# Reshaping a minibinder against a DUF1934 protein

The target is a DUF1934 domain-containing protein from Mycoplasmatota, possibly just one domain of it: MKIKFLSVSLQNEEEKKIEFTSELERSYENGFDVLFFKEPTKGIPNQIEIKEGRINIFAGPTTLMMKSNQWSENPFELDLEGKITSITLYTFLKYLDYDNEKQIYKFGYDLSYSPNNKDLIGQFNVTLEIE

The starting binder has 82 residues: DEIIKLFLRFLAQIMIGPPLTEEEFEELIEKFKEEVEKIKEENGDEDIDRIIKILVKALRKLWKSQRNFTEEDFDKNIKRRQ

This is the structural model for those sequences.
């Protein structure tokens, strides 16, 4: 089983495109469609968990959790001069579409400093094609 | 305020997407320093040099932690999502 991953993002007014195909391990847990795969550059583990109105992304050390049409808090810990400091970033799931016949997910989310869209860190549009 | 927002934008470039190569990371750090220097010149704050060193060190630690990230660490993150 394989997954084709495509992400088109806008960060700092720069467009970035990430595209690869990888081996997929698929399961269903607690109502989530669970998609596990490794990013090919260094074999970095990724897990994307999808259900109606919710997406959890685990990409290496990074965790992003999001919900449809609302801002979600995502705490991150940083080491600042030996002190573990927590910062919070916000995600907003703008759309989530699934074509069951073609096995294609498409979703888009915003990343922000605060629970509003006035000054975004980035905008992300992801396509997952399961083969 | 302005420096913190800039830091978070650069932090996101490290956190999200494929791991940066050393060359890509060093270019990102130079760009970050350039942007902070513009803010420093506009505001005239001498403490900004110390802040830059702290923030650059934090970005470098984050980048290195991604390079050293293991599947065991990943499994722990998955288990803690609840």
């Amino acid at each position: 089983m394989k997954i084709k991953f495509l992400s088109v993002s806008l960060q700092n007014e720069e467009e970035k495109k990430i595209e690869f195909t990888s081996e997929l391990e698929r399961s269903y847990e607690n109502g989530f469609d669970v998609l596990f795969f490794k990013e090919p550059t260094k074999g970095i583990p990724n897990q994307i968990e999808i259900k109606e109105g919710r997406i959890n992304i685990f990409a290496g050390p990074t965790t992003l959790m999001m919900k449809s049409n609302q801002w979600s808090e995502n705490p991150f810990e940083l080491d600042l001069e030996g002190k573990i400091t927590s910062i919070t970033l916000y995600t907003f799931l703008k759309y989530l579409d699934y074509d069951n016949e073609k096995q294609i997910y498409k979703f888009g989310y915003d990343l922000s400093y605060s629970p509003n869209n006035k000054d975004l860190i980035g905008q992300f549009n992801v396509t997952l094609e399961i083969e | 305020d302005e420096i913190i927002k800039l830091f978070l934008r650069f932090l996101a470039q490290i956190m999200i997407g494929p791991p940066l190569t050393e060359e890509e990371f060093e270019e990102l750090i130079e760009k970050f320093k350039e942007e902070v220097e513009k803010i420093k010149e506009e505001n005239g704050d001498e403490d900004i040099d110390r802040i830059i060193k702290i923030l650059v060190k934090a970005l470098r630690k984050l980048w290195k932690s991604q390079r050293n990230f293991t599947e065991e660490d990943f499994d722990k993150n998955i288990k803690r999502r609840q």

The site consists mostly of β-strands. The binder's first helix lies along hydrophobic target residues, including Leu64, Phe76, Leu78 and Leu89, while its fourth helix covers Phe36, Gln47 and Phe58.

All structures and binding outcomes here are computed, not measured. Each round makes replacements in the parent sequence, the best binder so far, and is compared with it.

## Round 1: F7Y

Binder Phe7, in the first helix, rests against target Leu78. Is F7Y predicted to gain or lose affinity?

It is predicted to lose affinity. Tyrosine still meets Leu78, but its hydroxyl gains no hydrogen bond to the target. Placing that polar group in greasy surroundings may be costly.

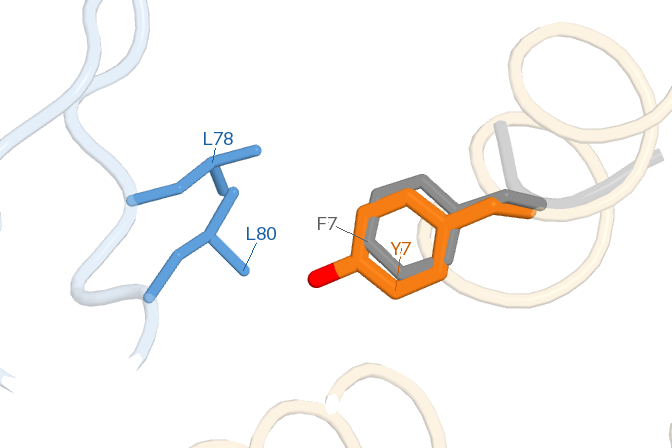
F7Y beside Leu78 and Leu80, with the old side chain gray, the new one orange and target residues blue. Throughout, dashed lines are the polar contacts of just the one model drawn; a bond that most other predictions lack is treated as absent in the text.

## Round 2: A12R and I16M

In the first helix, Ala12 grazes target Gln11, Leu111 and Ile121, while Ile16 contacts target Leu64 and Phe124. Might A12R with I16M be expected to bind more poorly?

Yes, far poorer binding is expected. Methionine keeps the isoleucine's partners. Arginine hydrogen-bonds to Gln11 but brings its charge near target Lys16. Repulsion and crowding are plausible causes, though neither replacement is tested alone.

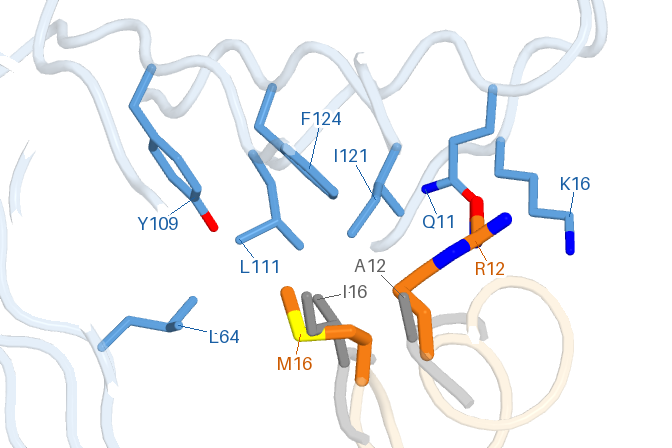
A12R and I16M among target Gln11, Lys16, Leu64, Leu111, Ile121 and Phe124.

## Round 3: L8F

Leu8, in the first helix, touches target Leu89. What does L8F do to complex formation?

It is predicted to leave it about the same. The ring reaches target Ile87, Tyr113 and Ile121, while binder Met15 takes over Leu89. This looks like an even trade of hydrophobic contacts, and the parent sequence stays.

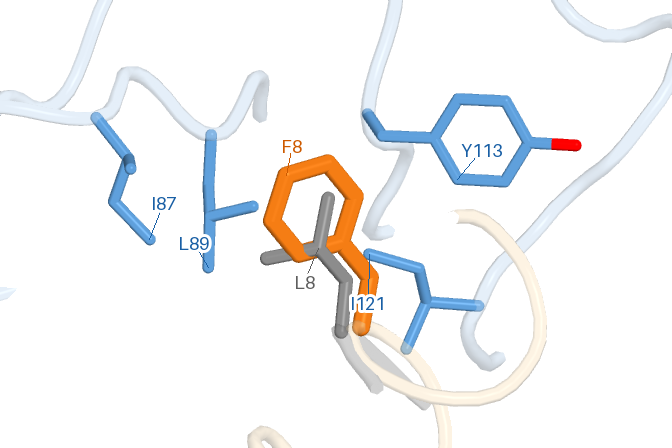
L8F with target Ile87, Leu89, Tyr113 and Ile121.

## Round 4: G17P and A58S

Loop residue Gly17 brushes target Ile18, and third-helix Ala58 brushes target Asp79 and Leu80. Does G17P with A58S hurt predicted binding?

Yes, the prediction is weaker binding. Proline reaches target Ile44 and Ala59, and serine hydrogen-bonds to Asp79's backbone, but binder Arg81 loses target Glu29. Stiffening the loop may shift the binder enough to outweigh the gains.

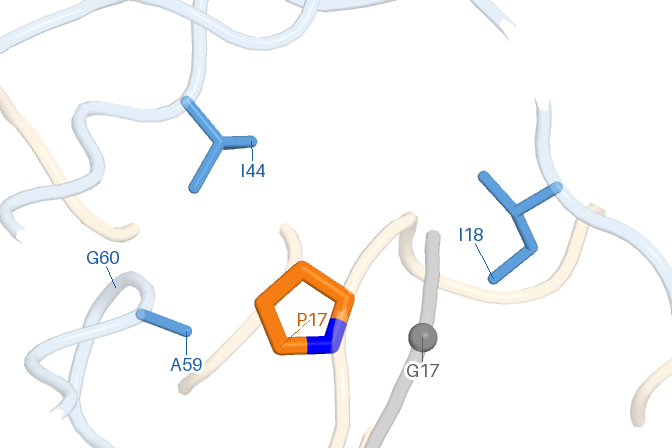
G17P near target Ile18, Ile44, Ala59 and Gly60.

## Round 5: R67I

Arg67, ending the third helix, has no lasting target contact. Does R67I improve recognition?

No, predicted recognition is essentially unaffected. Isoleucine only skims target Lys42, so the position seems peripheral. The replacement is not kept.

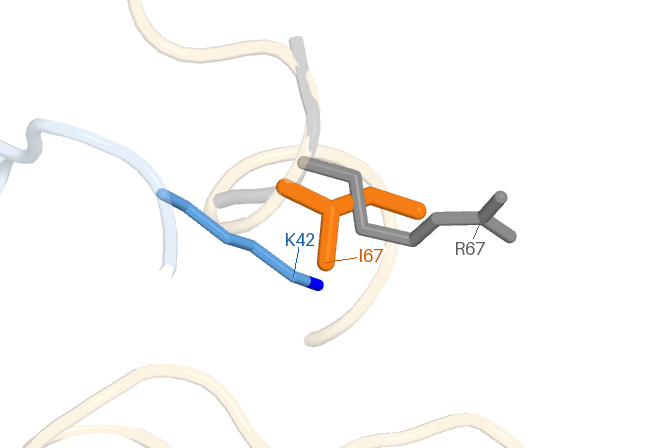
R67I near target Lys42.

## Round 6: K31I

Lys31, in the second helix, makes glancing contact with target Glu14. Is K31I predicted to gain or lose affinity?

Neither, as predicted affinity stays about the same. Isoleucine finds no stable partner, suggesting that the lysine's opposite charge contributes little at this edge. The parent sequence stands.

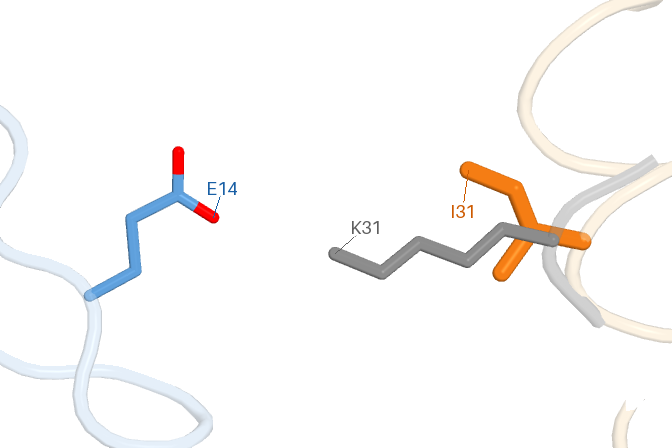
K31I near target Glu14.

## Round 7: L11E and Q66R

First-helix Leu11 nestles against target Leu78 and Ile87, and third-helix Gln66 against target Pro61. Might L11E with Q66R be expected to weaken binding?

Yes, much weaker binding is expected. Arginine retains Pro61, but glutamate loses Ile87 and scarcely reaches Leu78. A carboxylate is expensive to strip of water, making it the likelier culprit on this hydrophobic patch.

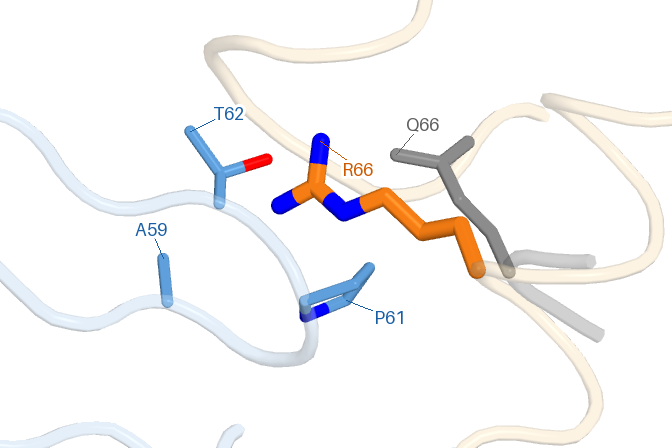
Q66R with target Ala59, Pro61 and Thr62.

## Round 8: I4F, L8I and F69M

In the first helix, Ile4 has no regular partner and Leu8 touches target Leu89. Loop residue Phe69 covers target Gly60 and Pro61. How do I4F, L8I and F69M affect complex formation?

It is predicted to be favoured, and this becomes the parent sequence. Phe4 reaches target Ile87, Ile8 adds target Tyr113 and Ile121, and Met69 adds target Pro45. Broader hydrophobic coverage apparently outweighs binder Arg81's lost salt bridges, though the credit cannot be divided.

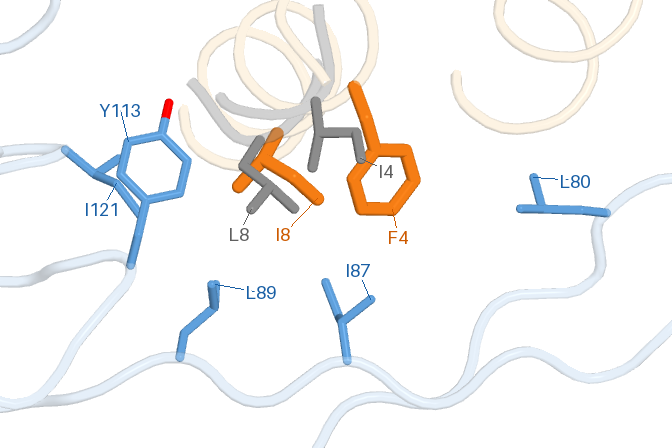
L8I and I4F with target Leu80, Ile87, Leu89, Tyr113 and Ile121.

## Round 9: G17L, I78Y and R81M

Gly17 lightly touches target Ile18. In the fourth helix, Ile78 meets target Gln47 and Phe58, and Arg81 meets Phe58 and target Thr63. Do G17L, I78Y and R81M hurt modelled binding?

Yes, modelled binding suffers. Yet leucine settles against Ile18, tyrosine hydrogen-bonds to Gln47 and target Glu49, and methionine keeps the arginine's partners. Binder Gln82 does lose its hydrogen bond to Glu49, but the contacts do not clearly explain the decline.

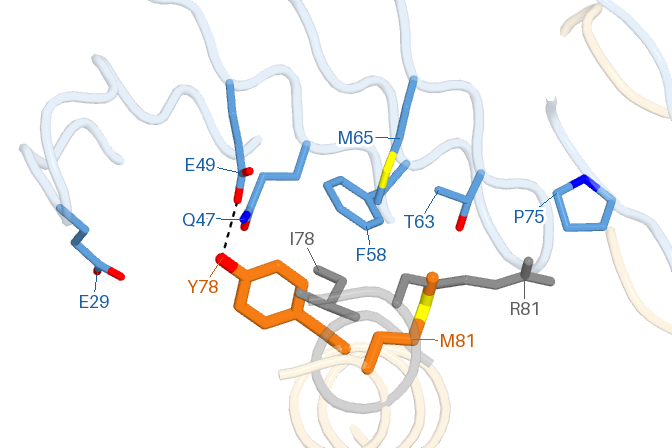
I78Y and R81M with target Gln47, Glu49, Phe58 and Thr63.

## Round 10: I8F, L20Q and Q66M

Ile8 contacts target Leu89, Tyr113 and Ile121, loop residue Leu20 has no consistent partner, and Gln66 touches target Pro61. Do I8F, L20Q and Q66M improve recognition?

No, predicted recognition worsens. Glutamine reaches target Thr41, and methionine keeps Pro61. Phe8 trades Leu89 for target Ile87, which binder Phe4 loses. Since Phe8 was tolerated in round 3, the two rings may now compete, although the other replacements could contribute.

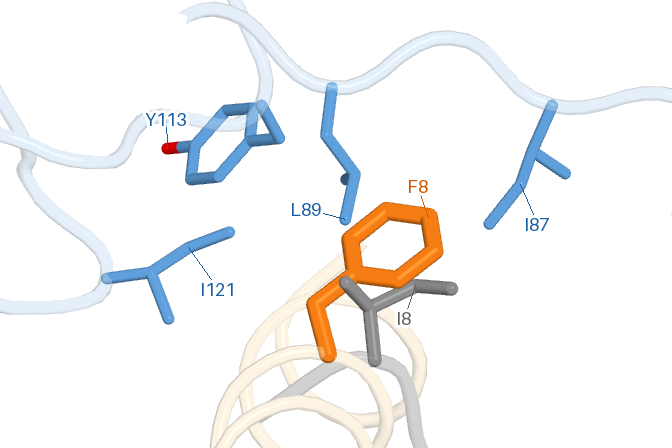
I8F with target Ile87, Leu89, Tyr113 and Ile121.

## Round 11: A12L, F74H and I78T

Ala12 grazes target Gln11, Leu111 and Ile121. Fourth-helix Phe74 sits among target Phe36, Pro45, Asn46, Gln47, Phe58 and Gly60, with binder Ile78 alongside on Gln47 and Phe58. Is the variant with A12L, F74H and I78T expected to gain or lose affinity?

A large loss is predicted. Leucine gains hydrophobic contacts, including target Leu89. Histidine hydrogen-bonds to Gln47 but loses Asn46, Phe58 and Gly60, and threonine keeps only Phe58. Smaller, more polar side chains probably underfill this pocket, though Leu12 may share the blame.

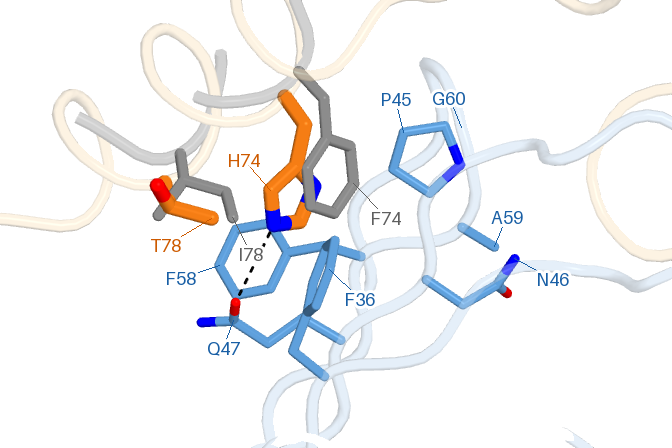
F74H and I78T among target Phe36, Pro45, Asn46, Gln47, Phe58 and Gly60.

## Round 12: N77H and R81N

In the fourth helix, Asn77 skims target Gly60 and Pro61, while Arg81 lies against target Phe58 and Thr63. Might N77H with R81N be expected to bind more poorly?

No, similar binding is expected. Histidine hydrogen-bonds to Thr63 and Pro61's backbone, while the shorter Asn81 loses Phe58. These effects may cancel, and the pair is not carried forward.

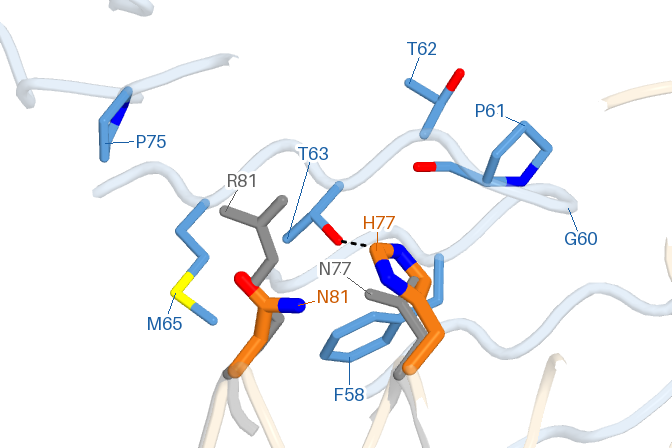
N77H and R81N with target Phe58, Gly60, Pro61 and Thr63.

## Round 13: I16L

Ile16 leans on target Leu64 and Phe124. What does I16L mean for complex formation?

It is predicted to be favoured, and Leu16 joins the parent sequence. The partners are unchanged, so the contact pattern offers little explanation. Leucine branches farther from the backbone and generally suits helices better, which may let it sit more comfortably.

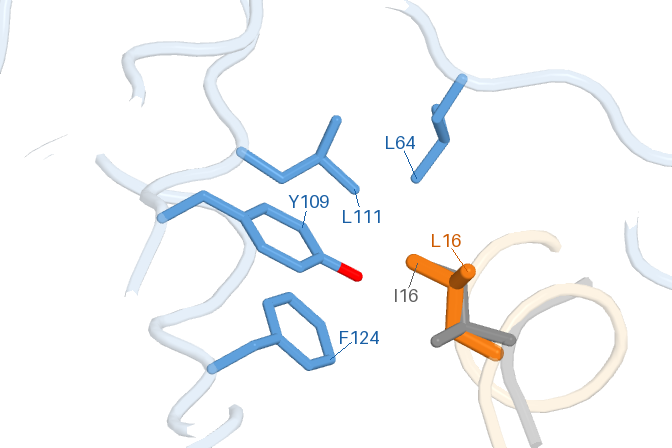
I16L with target Leu64, Tyr109, Leu111 and Phe124.

## Round 14: L11I, Q13A and Q66M

Leu11 touches target Leu78, first-helix Gln13 hydrogen-bonds to target Lys16, and Gln66 contacts target Ile44 and Pro61. Do L11I, Q13A and Q66M hurt computed binding?

Yes, they are predicted to hurt it. Isoleucine hardly reaches Leu78, alanine cannot make the hydrogen bond, and methionine loses Ile44. Every position gives something up, so the losses may add together.

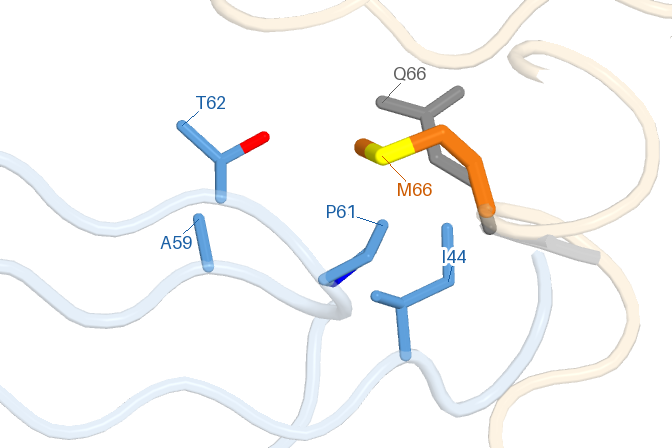
Q66M with target Ile44, Ala59, Pro61 and Thr62.

## Round 15: A12M, T70K and Q82D

Ala12 brushes target Gln11, Leu111 and Ile121, loop residue Thr70 brushes target Pro45, and terminal Gln82 hydrogen-bonds to target Glu49. Do A12M, T70K and Q82D improve recognition?

No, computed recognition declines. Methionine engages Leu111, Ile121 and target Leu89, but neither new charged residue holds a partner. Aspartate cannot donate the lost hydrogen bond and may repel Glu49. Methionine could also be too long.

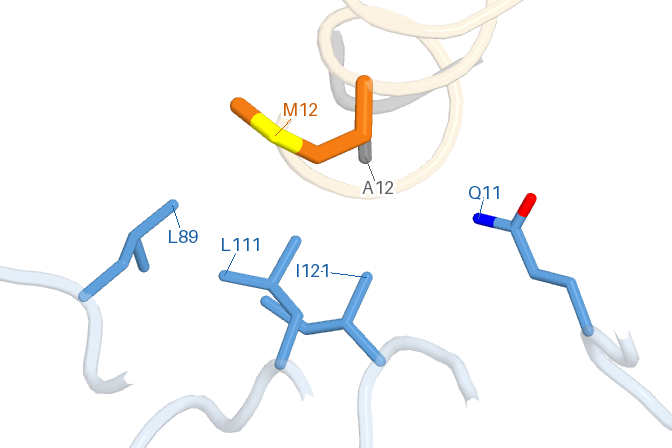
A12M with target Gln11, Leu89, Leu111 and Ile121.

## Round 16: F7Y

In the current parent sequence, Phe7 still rests on target Leu78. Is F7Y expected to gain or lose affinity here?

It is again expected to lose affinity. Tyrosine only grazes Leu78 and target Leu80, and binder Leu11 also slips off Leu78. Both tests suggest that a hydroxyl is unwelcome on this hydrophobic surface.

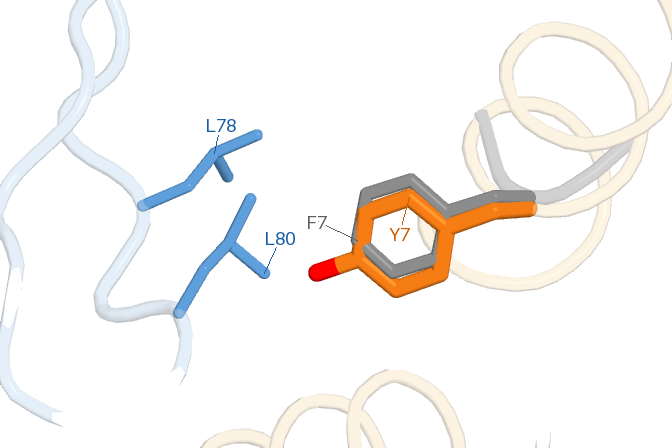
F7Y beside target Leu78 and Leu80.

## Round 17: L11P, K61E and T70L

Leu11 contacts target Leu78, third-helix Lys61 forms a salt bridge with target Asp79, and Thr70 skims target Pro45. Might L11P, K61E and T70L be expected to weaken binding?

Yes, far weaker binding is expected. Proline retains little contact with Leu78, and Glu61 and Leu70 find no lasting partners. Binder Lys5 and Arg9 also lose their salt bridges to target Asp119. Proline probably distorts the first helix, while the charge reversal removes the attraction to Asp79.

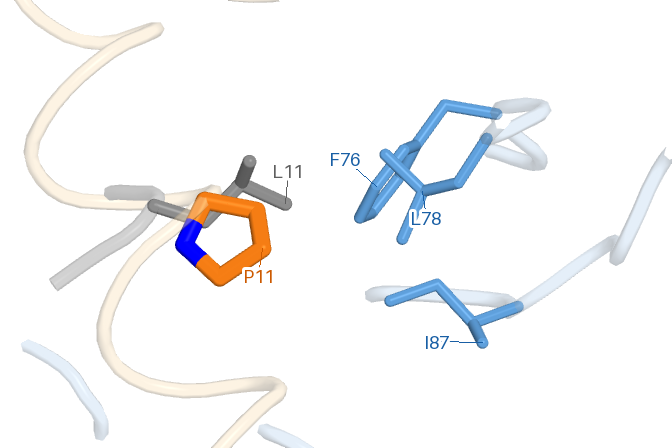
L11P with target Phe76, Leu78 and Ile87.

## Round 18: A12V and R67I

Ala12 only just reaches target Gln11, Leu111 and Ile121, and Arg67 now sits near the like-charged target Lys42. How does A12V with R67I affect complex formation?

It is predicted to be favoured, and both are kept. Valine fits against Leu111 and Ile121, plausibly filling a small gap without the bulk of arginine, leucine or methionine. Ile67 brushes target Ile44 and removes the charge near Lys42. R67I alone was neutral in round 5, which points toward valine, although the parent sequence differed then.

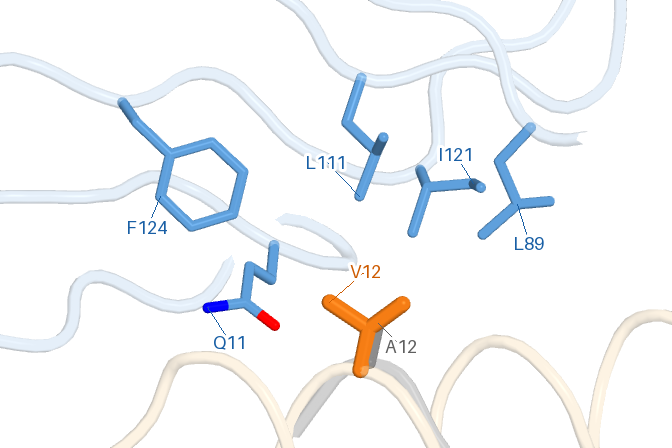
A12V with target Gln11, Leu89, Leu111, Ile121 and Phe124.

## What this target wants

The best design carries I4F, L8I, A12V, I16L, R67I and F69M: DEIFKLFIRFLVQIMLGPPLTEEEFEELIEKFKEEVEKIKEENGDEDIDRIIKILVKALRKLWKSQINMTEEDFDKNIKRRQ

It is predicted to bind far better than the starting binder, with a confidently modelled interface.

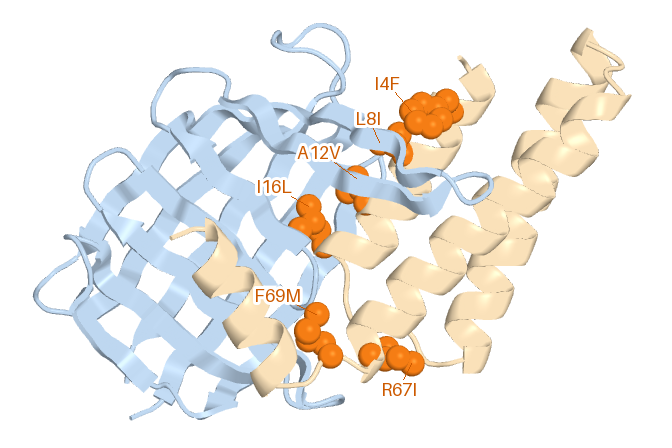
The final complex, with the target pale blue, the binder pale orange and side chains that differ from the start as orange spheres.

The predictions favour a closely fitted hydrophobic face on the binder's first helix: Phe4 on target Ile87, Phe7 and Leu11 on target Leu78, Ile8 on target Leu89 and Tyr113, and Met15 on target Phe76. They prefer compact valine at position 12, against target Leu111 and Ile121, and leucine at 16, against target Leu64 and Phe124.

On the second patch, they favour keeping aromatic Phe74 and hydrophobic Ile78 over target Gln47 and Phe58, with binder Met69 covering target Pro45, Gly60 and Pro61. Around the rim, the best model pairs binder Lys5, Lys61 and Glu71 with target Asp119, Asp79 and Lys38, respectively, and binder Gln13 with target Lys16.

The clearest thing to avoid is tyrosine at binder position 7. Evidence from combined replacements also argues against long side chains at 12, charge or proline at 11, replacing Gly17 or Gln66, reversing Lys61's charge, and small polar residues at 74 and 78. In these predictions, snug hydrophobic fit appears more rewarding than added hydrogen bonds.